Side-chain swaps in a nanobody against the molybdopterin synthase sulfur carrier subunit

Target, the molybdopterin synthase sulfur carrier subunit: MATVTILYFASLREQLGREQETATVSAEGESVATLLSALRARDAALNDLFEQTPRIRVAINQALGSFQDSVRPGDELAFFPPMTGG

Starting nanobody, numbered sequentially along the chain: QVQLVESGGGLVQAGGSLRLSCAASGFTFSPEEMAWFRRAPGKEREFVAAITWEIGFTYYADSVKGRFTISRDHAKNTVSLQMNSLRPEDTAVYYCAANARGPDDPEDPDGYDYWGQGTRVTVSA

A model of the two together, with the target as the first chain:
Amino acid sequence: MATVTILYFASLREQLGREQETATVSAEGESVATLLSALRARDAALNDLFEQTPRIRVAINQALGSFQDSVRPGDELAFFPPMTGG
Amino acid sequence: QVQLVESGGGLVQAGGSLRLSCAASGFTFSPEEMAWFRRAPGKEREFVAAITWEIGFTYYADSVKGRFTISRDHAKNTVSLQMNSLRPEDTAVYYCAANARGPDDPEDPDGYDYWGQGTRVTVSA
Repeated sequence: MATVTILYFASLREQLGREQETATVSAEGESVATLLSALRARDAALNDLFEQTPRIRVAINQALGSFQDSVRPGDELAFFPPMTGG
Repeated sequence: QVQLVESGGGLVQAGGSLRLSCAASGFTFSPEEMAWFRRAPGKEREFVAAITWEIGFTYYADSVKGRFTISRDHAKNTVSLQMNSLRPEDTAVYYCAANARGPDDPEDPDGYDYWGQGTRVTVSA
């Protein structure tokens, strides 16, 4: 079973109405961008959220990352928007 | 108005530990990210570690992974760097930095708007 856990924080969690989900990932891993593209293609609400929310950032296993970084089975992927008070 | 004040530097023997602290004041809003950089004598400033203020996601330079731990304390408005297994090459002035908006690259010092004065760490053989 080749899956990752995806966590949504702050306004992403609030607007989606869910704070986590699991997603299938290739056994060798794939970039965050590739995984996200597949998820957005199947989930209009997720797609709309990512289109309307600028500067969404990503973390992998609680470490800051980028959309070009790879995720592998068993990883925890987090998306979060800018959380500034400004 | 934002002020960052580092403390906790000093002289320590190789293999020892130190904990640096950075007290932040003057923020009317939370920074997105805080980081530690260091400058060794005759060297350019080098990234050490970063943490997102609200959630606590971290990132470390390869040279310090497994030895250093960055943390933050919302109640005290501080960021700390626990440095274990210190080596002579860790000798540097350590700077605290902050960004009101998330930097594109946490390792790029140009992405940080606020800087402390630095605290000196010397690791003797």

All structures and binding outcomes here were computed, and none was backed by an experiment.

1. Here is what E to G at position 33, in CDR1, did to the binder: it sharply lowered predicted affinity. E33 had formed a salt bridge with target R57. Glycine left no side chain to pair with that arginine, which probably explained why the candidate could not be placed reliably on the target. The starting design remained the parent sequence.

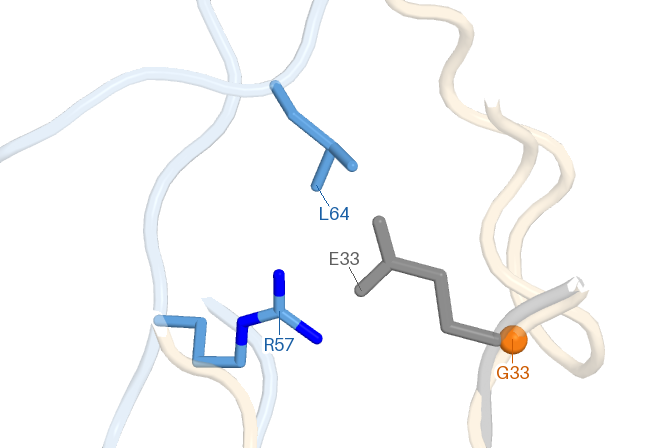
E to G at position 33, overlaid on the parent's pose, with the old residue gray, the new one orange and target R57 and L64 blue. Dashes in these pictures mark polar contacts in a single prediction; the text goes by what most predictions agree on, which may be fewer bonds.

2. Two swaps were made: S to G at position 30 (CDR1) and F to I at position 57 (CDR2). The outcome for predicted binding was a steep decline. S30 had only grazed target T84, whereas F57 had nestled among target F9, A59, Q62, L64, A78 and F80. No dependable complex emerged. Losing the broad aromatic ring seemed the likelier cause, though neither swap was tested alone.

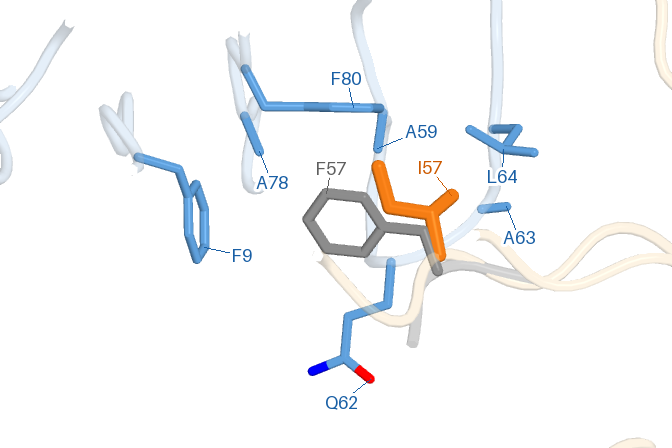
F to I at position 57, overlaid on the parent's pose, among target residues including F9, L64 and F80.

3. Judged against the parent sequence, E to Y at position 33 with E to M at position 54 (CDR2) conferred greatly diminished predicted binding. Tyrosine could not replace the salt bridge to target R57, and methionine altered a side chain that had rested against target M83. The binding geometry became uncertain, consistent with a need for negative charge at position 33.

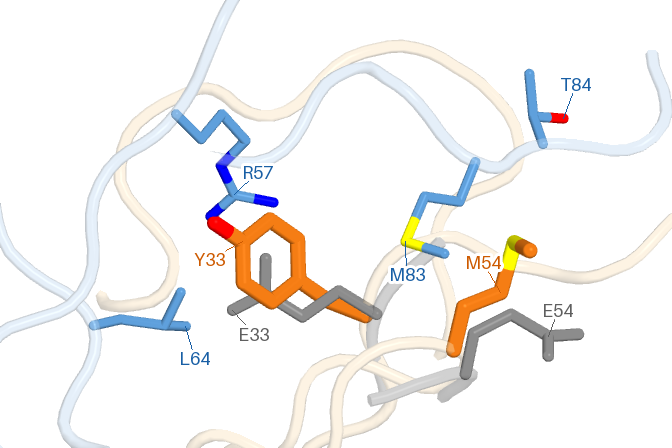
E to Y at position 33 and E to M at position 54, overlaid on the parent's pose, with target R57, L64, M83 and T84.

4. When I to W at position 55 and T to A at position 58 were introduced in CDR2, the modelled complex was weaker. I55 had lain against target F9, F80 and M83, while T58 had made backbone-to-backbone hydrogen bonds with target Q62 and L64. The candidate found no clear placement. Alanine could in principle keep those bonds, so crowding by tryptophan was a plausible cause.

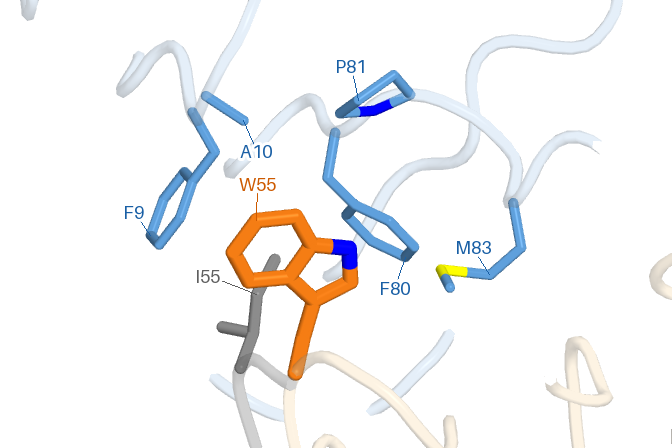
I to W at position 55, with target F9, A10, F80, P81 and M83.

5. Predicted affinity following I to L at position 55 turned out much higher. Leucine met the same hydrophobic target residues, F9, F80 and M83, so the contacts alone did not explain the gain. Its branch point, one carbon farther from the backbone, may have let an equal volume fit more comfortably. This candidate became the parent sequence.

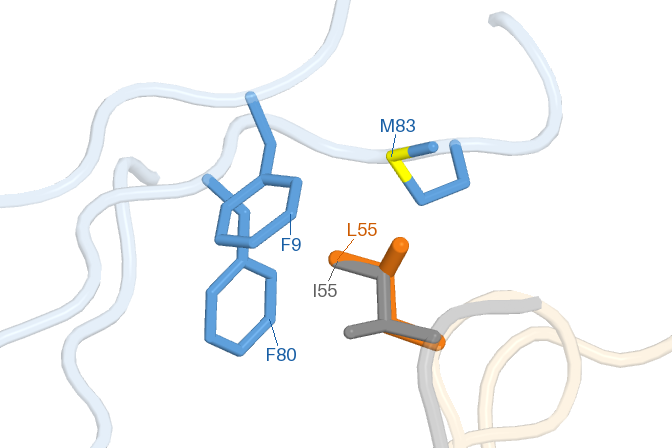
I to L at position 55, with target F9, F80 and M83.

6. E to D at position 32 (CDR1) plus T to S at position 52 (CDR2), versus the parent sequence: a large advantage to the parent in predicted binding. E32 had lain along target P82, M83 and T84, hydrogen bonding to the M83 and T84 backbone and the T84 side chain. T52 had pressed against target L64 and F80. Both swaps kept the polar group but removed a carbon, and the lack of a reliable complex suggested that reach mattered at one or both sites.

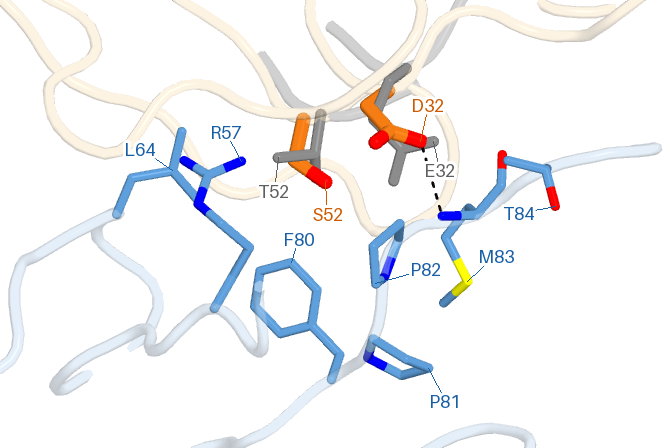
E to D at position 32 and T to S at position 52, with target residues including L64, F80, M83 and T84.

7. Here is what L to V at position 55 did: it greatly lowered predicted affinity. Leucine's contacts with target F9, F80 and M83 gave way to an uncertain arrangement. Valine, shorter and branched next to the backbone like isoleucine, probably filled this patch poorly. Hydrophobic character alone appeared insufficient.

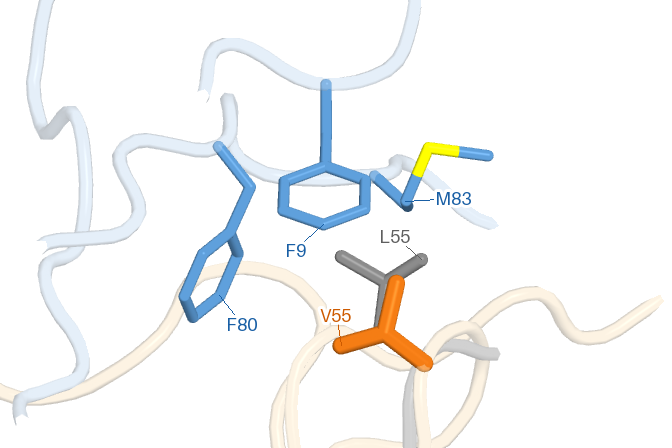
L to V at position 55, with target F9, F80 and M83.

8. One swap was made: E to I at position 32. The outcome for predicted binding was a large decline. Isoleucine's side chain could not accept the hydrogen bonds that glutamate had received from target M83 and T84, and no convincing placement remained. That target loop seemed to need a polar partner as well as close packing.

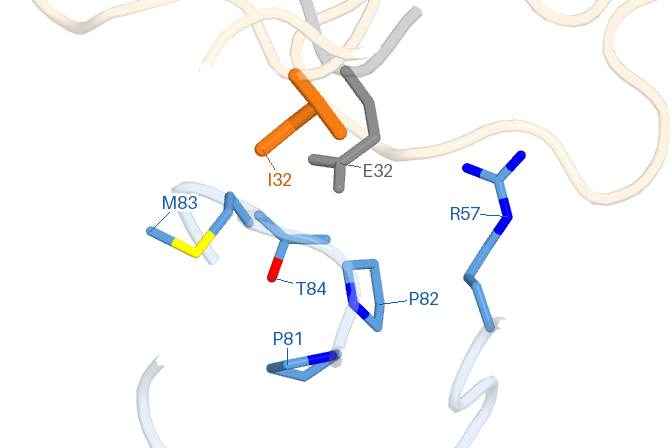
E to I at position 32, with target R57 and P81 through T84.

9. Judged against the parent sequence, R to L at position 101 (CDR3) conferred essentially no change in predicted binding. Both residues hydrogen bonded to target R55 through their own backbone, which probably explained why such different side chains were tolerated. The swap was not kept.

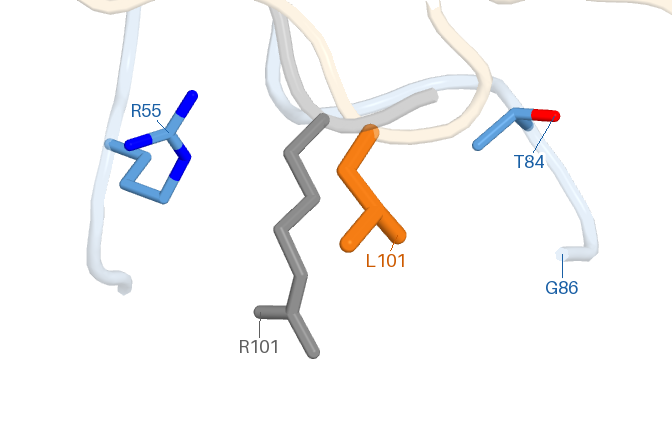
R to L at position 101, with target R55, T84 and G86.

10. When E to I at position 32 and E to A at position 33 were introduced, the modelled complex was far weaker. The candidate lacked both the carboxylate that had bonded to target M83 and T84 and the one that had paired with target R57, and its placement was unreliable. The swap at position 32 had already been damaging alone, so alanine's share could not be judged.

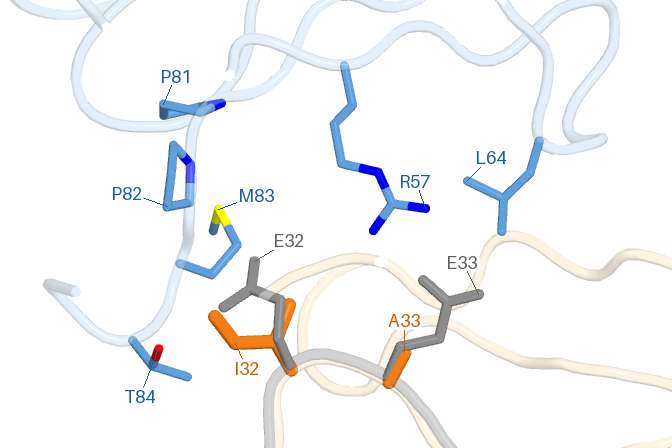
E to I at position 32 and E to A at position 33, overlaid on the parent's pose, with target residues including R57, M83 and T84.

11. Predicted affinity following A to L at position 100 and P to V at position 106, both in CDR3, turned out higher. Position 100 kept its backbone hydrogen bond to target T84. V106 brushed target R57 and L64, where proline had made no lasting contact. Added hydrophobic surface or a less constrained loop may have helped, but neither swap could be credited alone. Both entered the parent sequence.

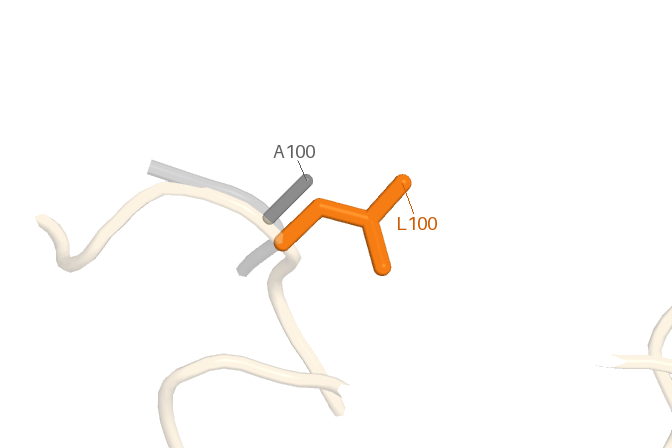
A to L at position 100, with no target residue near enough to be drawn.

12. T to R at position 52 plus V to I at position 106, versus the parent sequence: a large advantage to the parent in predicted binding. T52 had sat against target L64, and V106 had lightly met target R57 and L64. The candidate had no trustworthy binding geometry. A long, charged arginine in place of compact threonine seemed the greater disturbance, although isoleucine may have contributed.

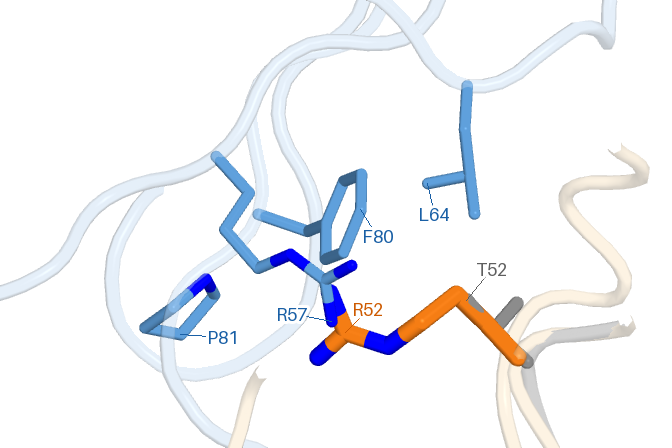
T to R at position 52, overlaid on the parent's pose, with target R57, L64, F80 and P81.

13. Here is what Y to K at position 59 (CDR2) and P to G at position 103 (CDR3) did together: they raised predicted affinity. K59 only skimmed target L64, on which tyrosine had leaned, while G103 made a faint contact with target R57 that proline had lacked. These contacts did not readily explain the gain, though glycine may have let CDR3 settle differently. Both swaps were carried forward.

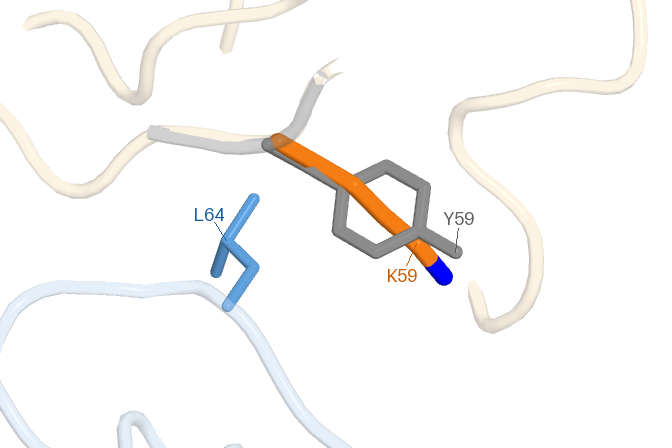
Y to K at position 59, with target L64.

14. A single swap was made: F to W at position 57. The outcome for predicted binding was a sharp decline. Tryptophan kept target F9, A59, Q62, A78 and F80 but lost L64, and binder T58 lost its backbone hydrogen bond with target Q62. The larger ring may have displaced the neighbouring backbone. New packing between binder S30 and target T84, and a hydrogen bond from the binder's G103 backbone to target R57, did not compensate.

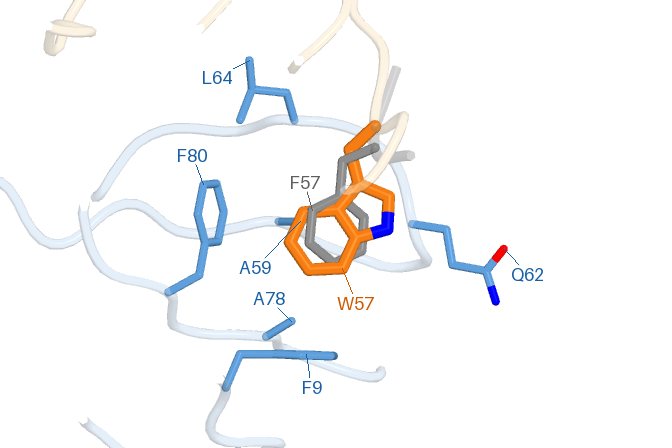
F to W at position 57, with target F9, A59, Q62, L64, A78 and F80.

15. Judged against the parent sequence, P to I at position 31 (CDR1) with F to Q at position 57 conferred much diminished predicted binding. P31 had scarcely reached target T84, whereas F57 had covered the largely hydrophobic surface around target F9 and F80. No reliable complex was obtained. Polar, flexible glutamine was probably a poor substitute for the ring, though losing proline could also have reshaped CDR1.

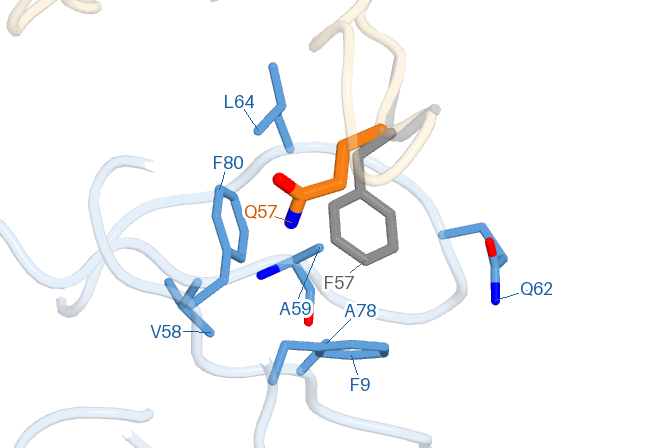
F to Q at position 57, overlaid on the parent's pose, among target residues including F9, L64 and F80.

16. When F to A at position 29 (CDR1) and L to H at position 100 were introduced, the modelled complex was about as tight as before. Position 29 lost a marginal contact with target G85. H100 made a backbone hydrogen bond to target T84, which L100 only grazed in this parent, while binder R101 came near the like-charged target R55. These effects may have been small or may have cancelled. Neither swap was kept.

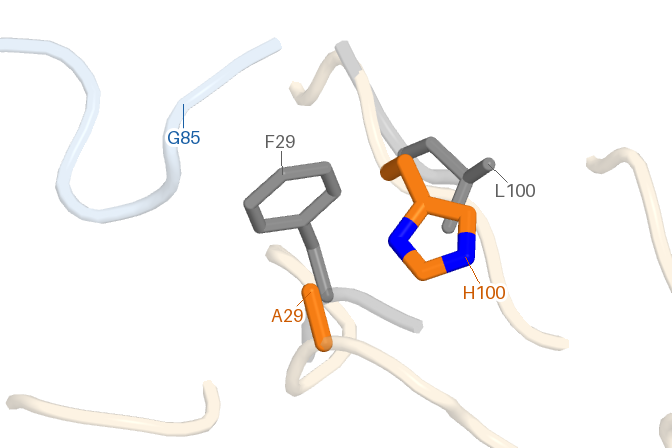
F to A at position 29 and L to H at position 100, with target G85.

17. Predicted affinity following L to S at position 100 and G to D at position 102 (CDR3) turned out essentially unchanged. S100 made a backbone hydrogen bond to target T84. Where glycine had brushed target R55 and R57, D102 lay against target R55 and P82 and formed a salt bridge with R55. Binder E32 also gained a salt bridge with target R57, and K59 settled against target L64, but R101 lost its backbone bond to target R55. That loss and the cost of stripping water from charged groups may have offset the gains. The parent sequence stayed.

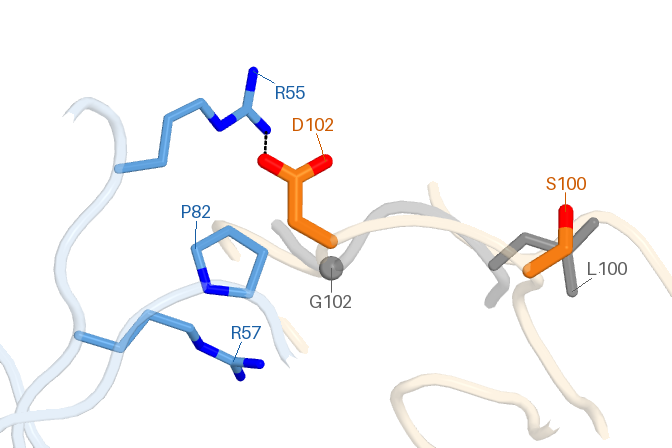
L to S at position 100 and G to D at position 102, with target R55, R57 and P82.

The best design was candidate 13, predicted to bind far better than the start. It carried I to L at position 55, Y to K at position 59, A to L at position 100, P to G at position 103 and P to V at position 106.

Final sequence: QVQLVESGGGLVQAGGSLRLSCAASGFTFSPEEMAWFRRAPGKEREFVAAITWELGFTKYADSVKGRFTISRDHAKNTVSLQMNSLRPEDTAVYYCAANLRGGDDVEDPDGYDYWGQGTRVTVSA

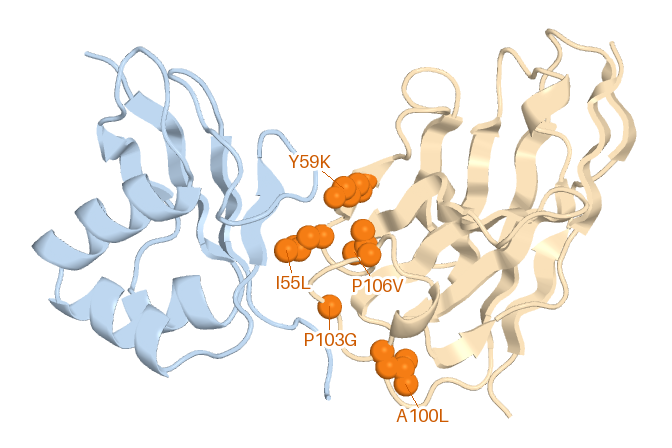
The whole final complex, with the target pale blue, the binder pale orange and the side chains that differ from the start as orange spheres.

Against this target, the predictions favored a closely fitted CDR2 on the hydrophobic surface around target F9, L64, F80 and M83. That meant leucine at binder position 55 and phenylalanine at 57, supported by compact T52, by E54 against target M83 and by the backbone hydrogen bonds of T58. In CDR1 they favored glutamate at 32, reaching the target's M83 and T84, and at 33, pairing with target R57.

CDR3 was more permissive, especially at positions 100 and 101, which bonded through the backbone. Replacing its prolines at 103 and 106 accompanied predicted gains, but only alongside other swaps, and extra salt bridges brought no clear benefit. The predictions disfavored removing either CDR1 carboxylate, placing isoleucine or valine at 55, and enlarging the ring at 57. With less certainty, because the swaps came in pairs, they also argued against aspartate at 32, serine or arginine at 52, tryptophan at 55 and nonaromatic residues at 57.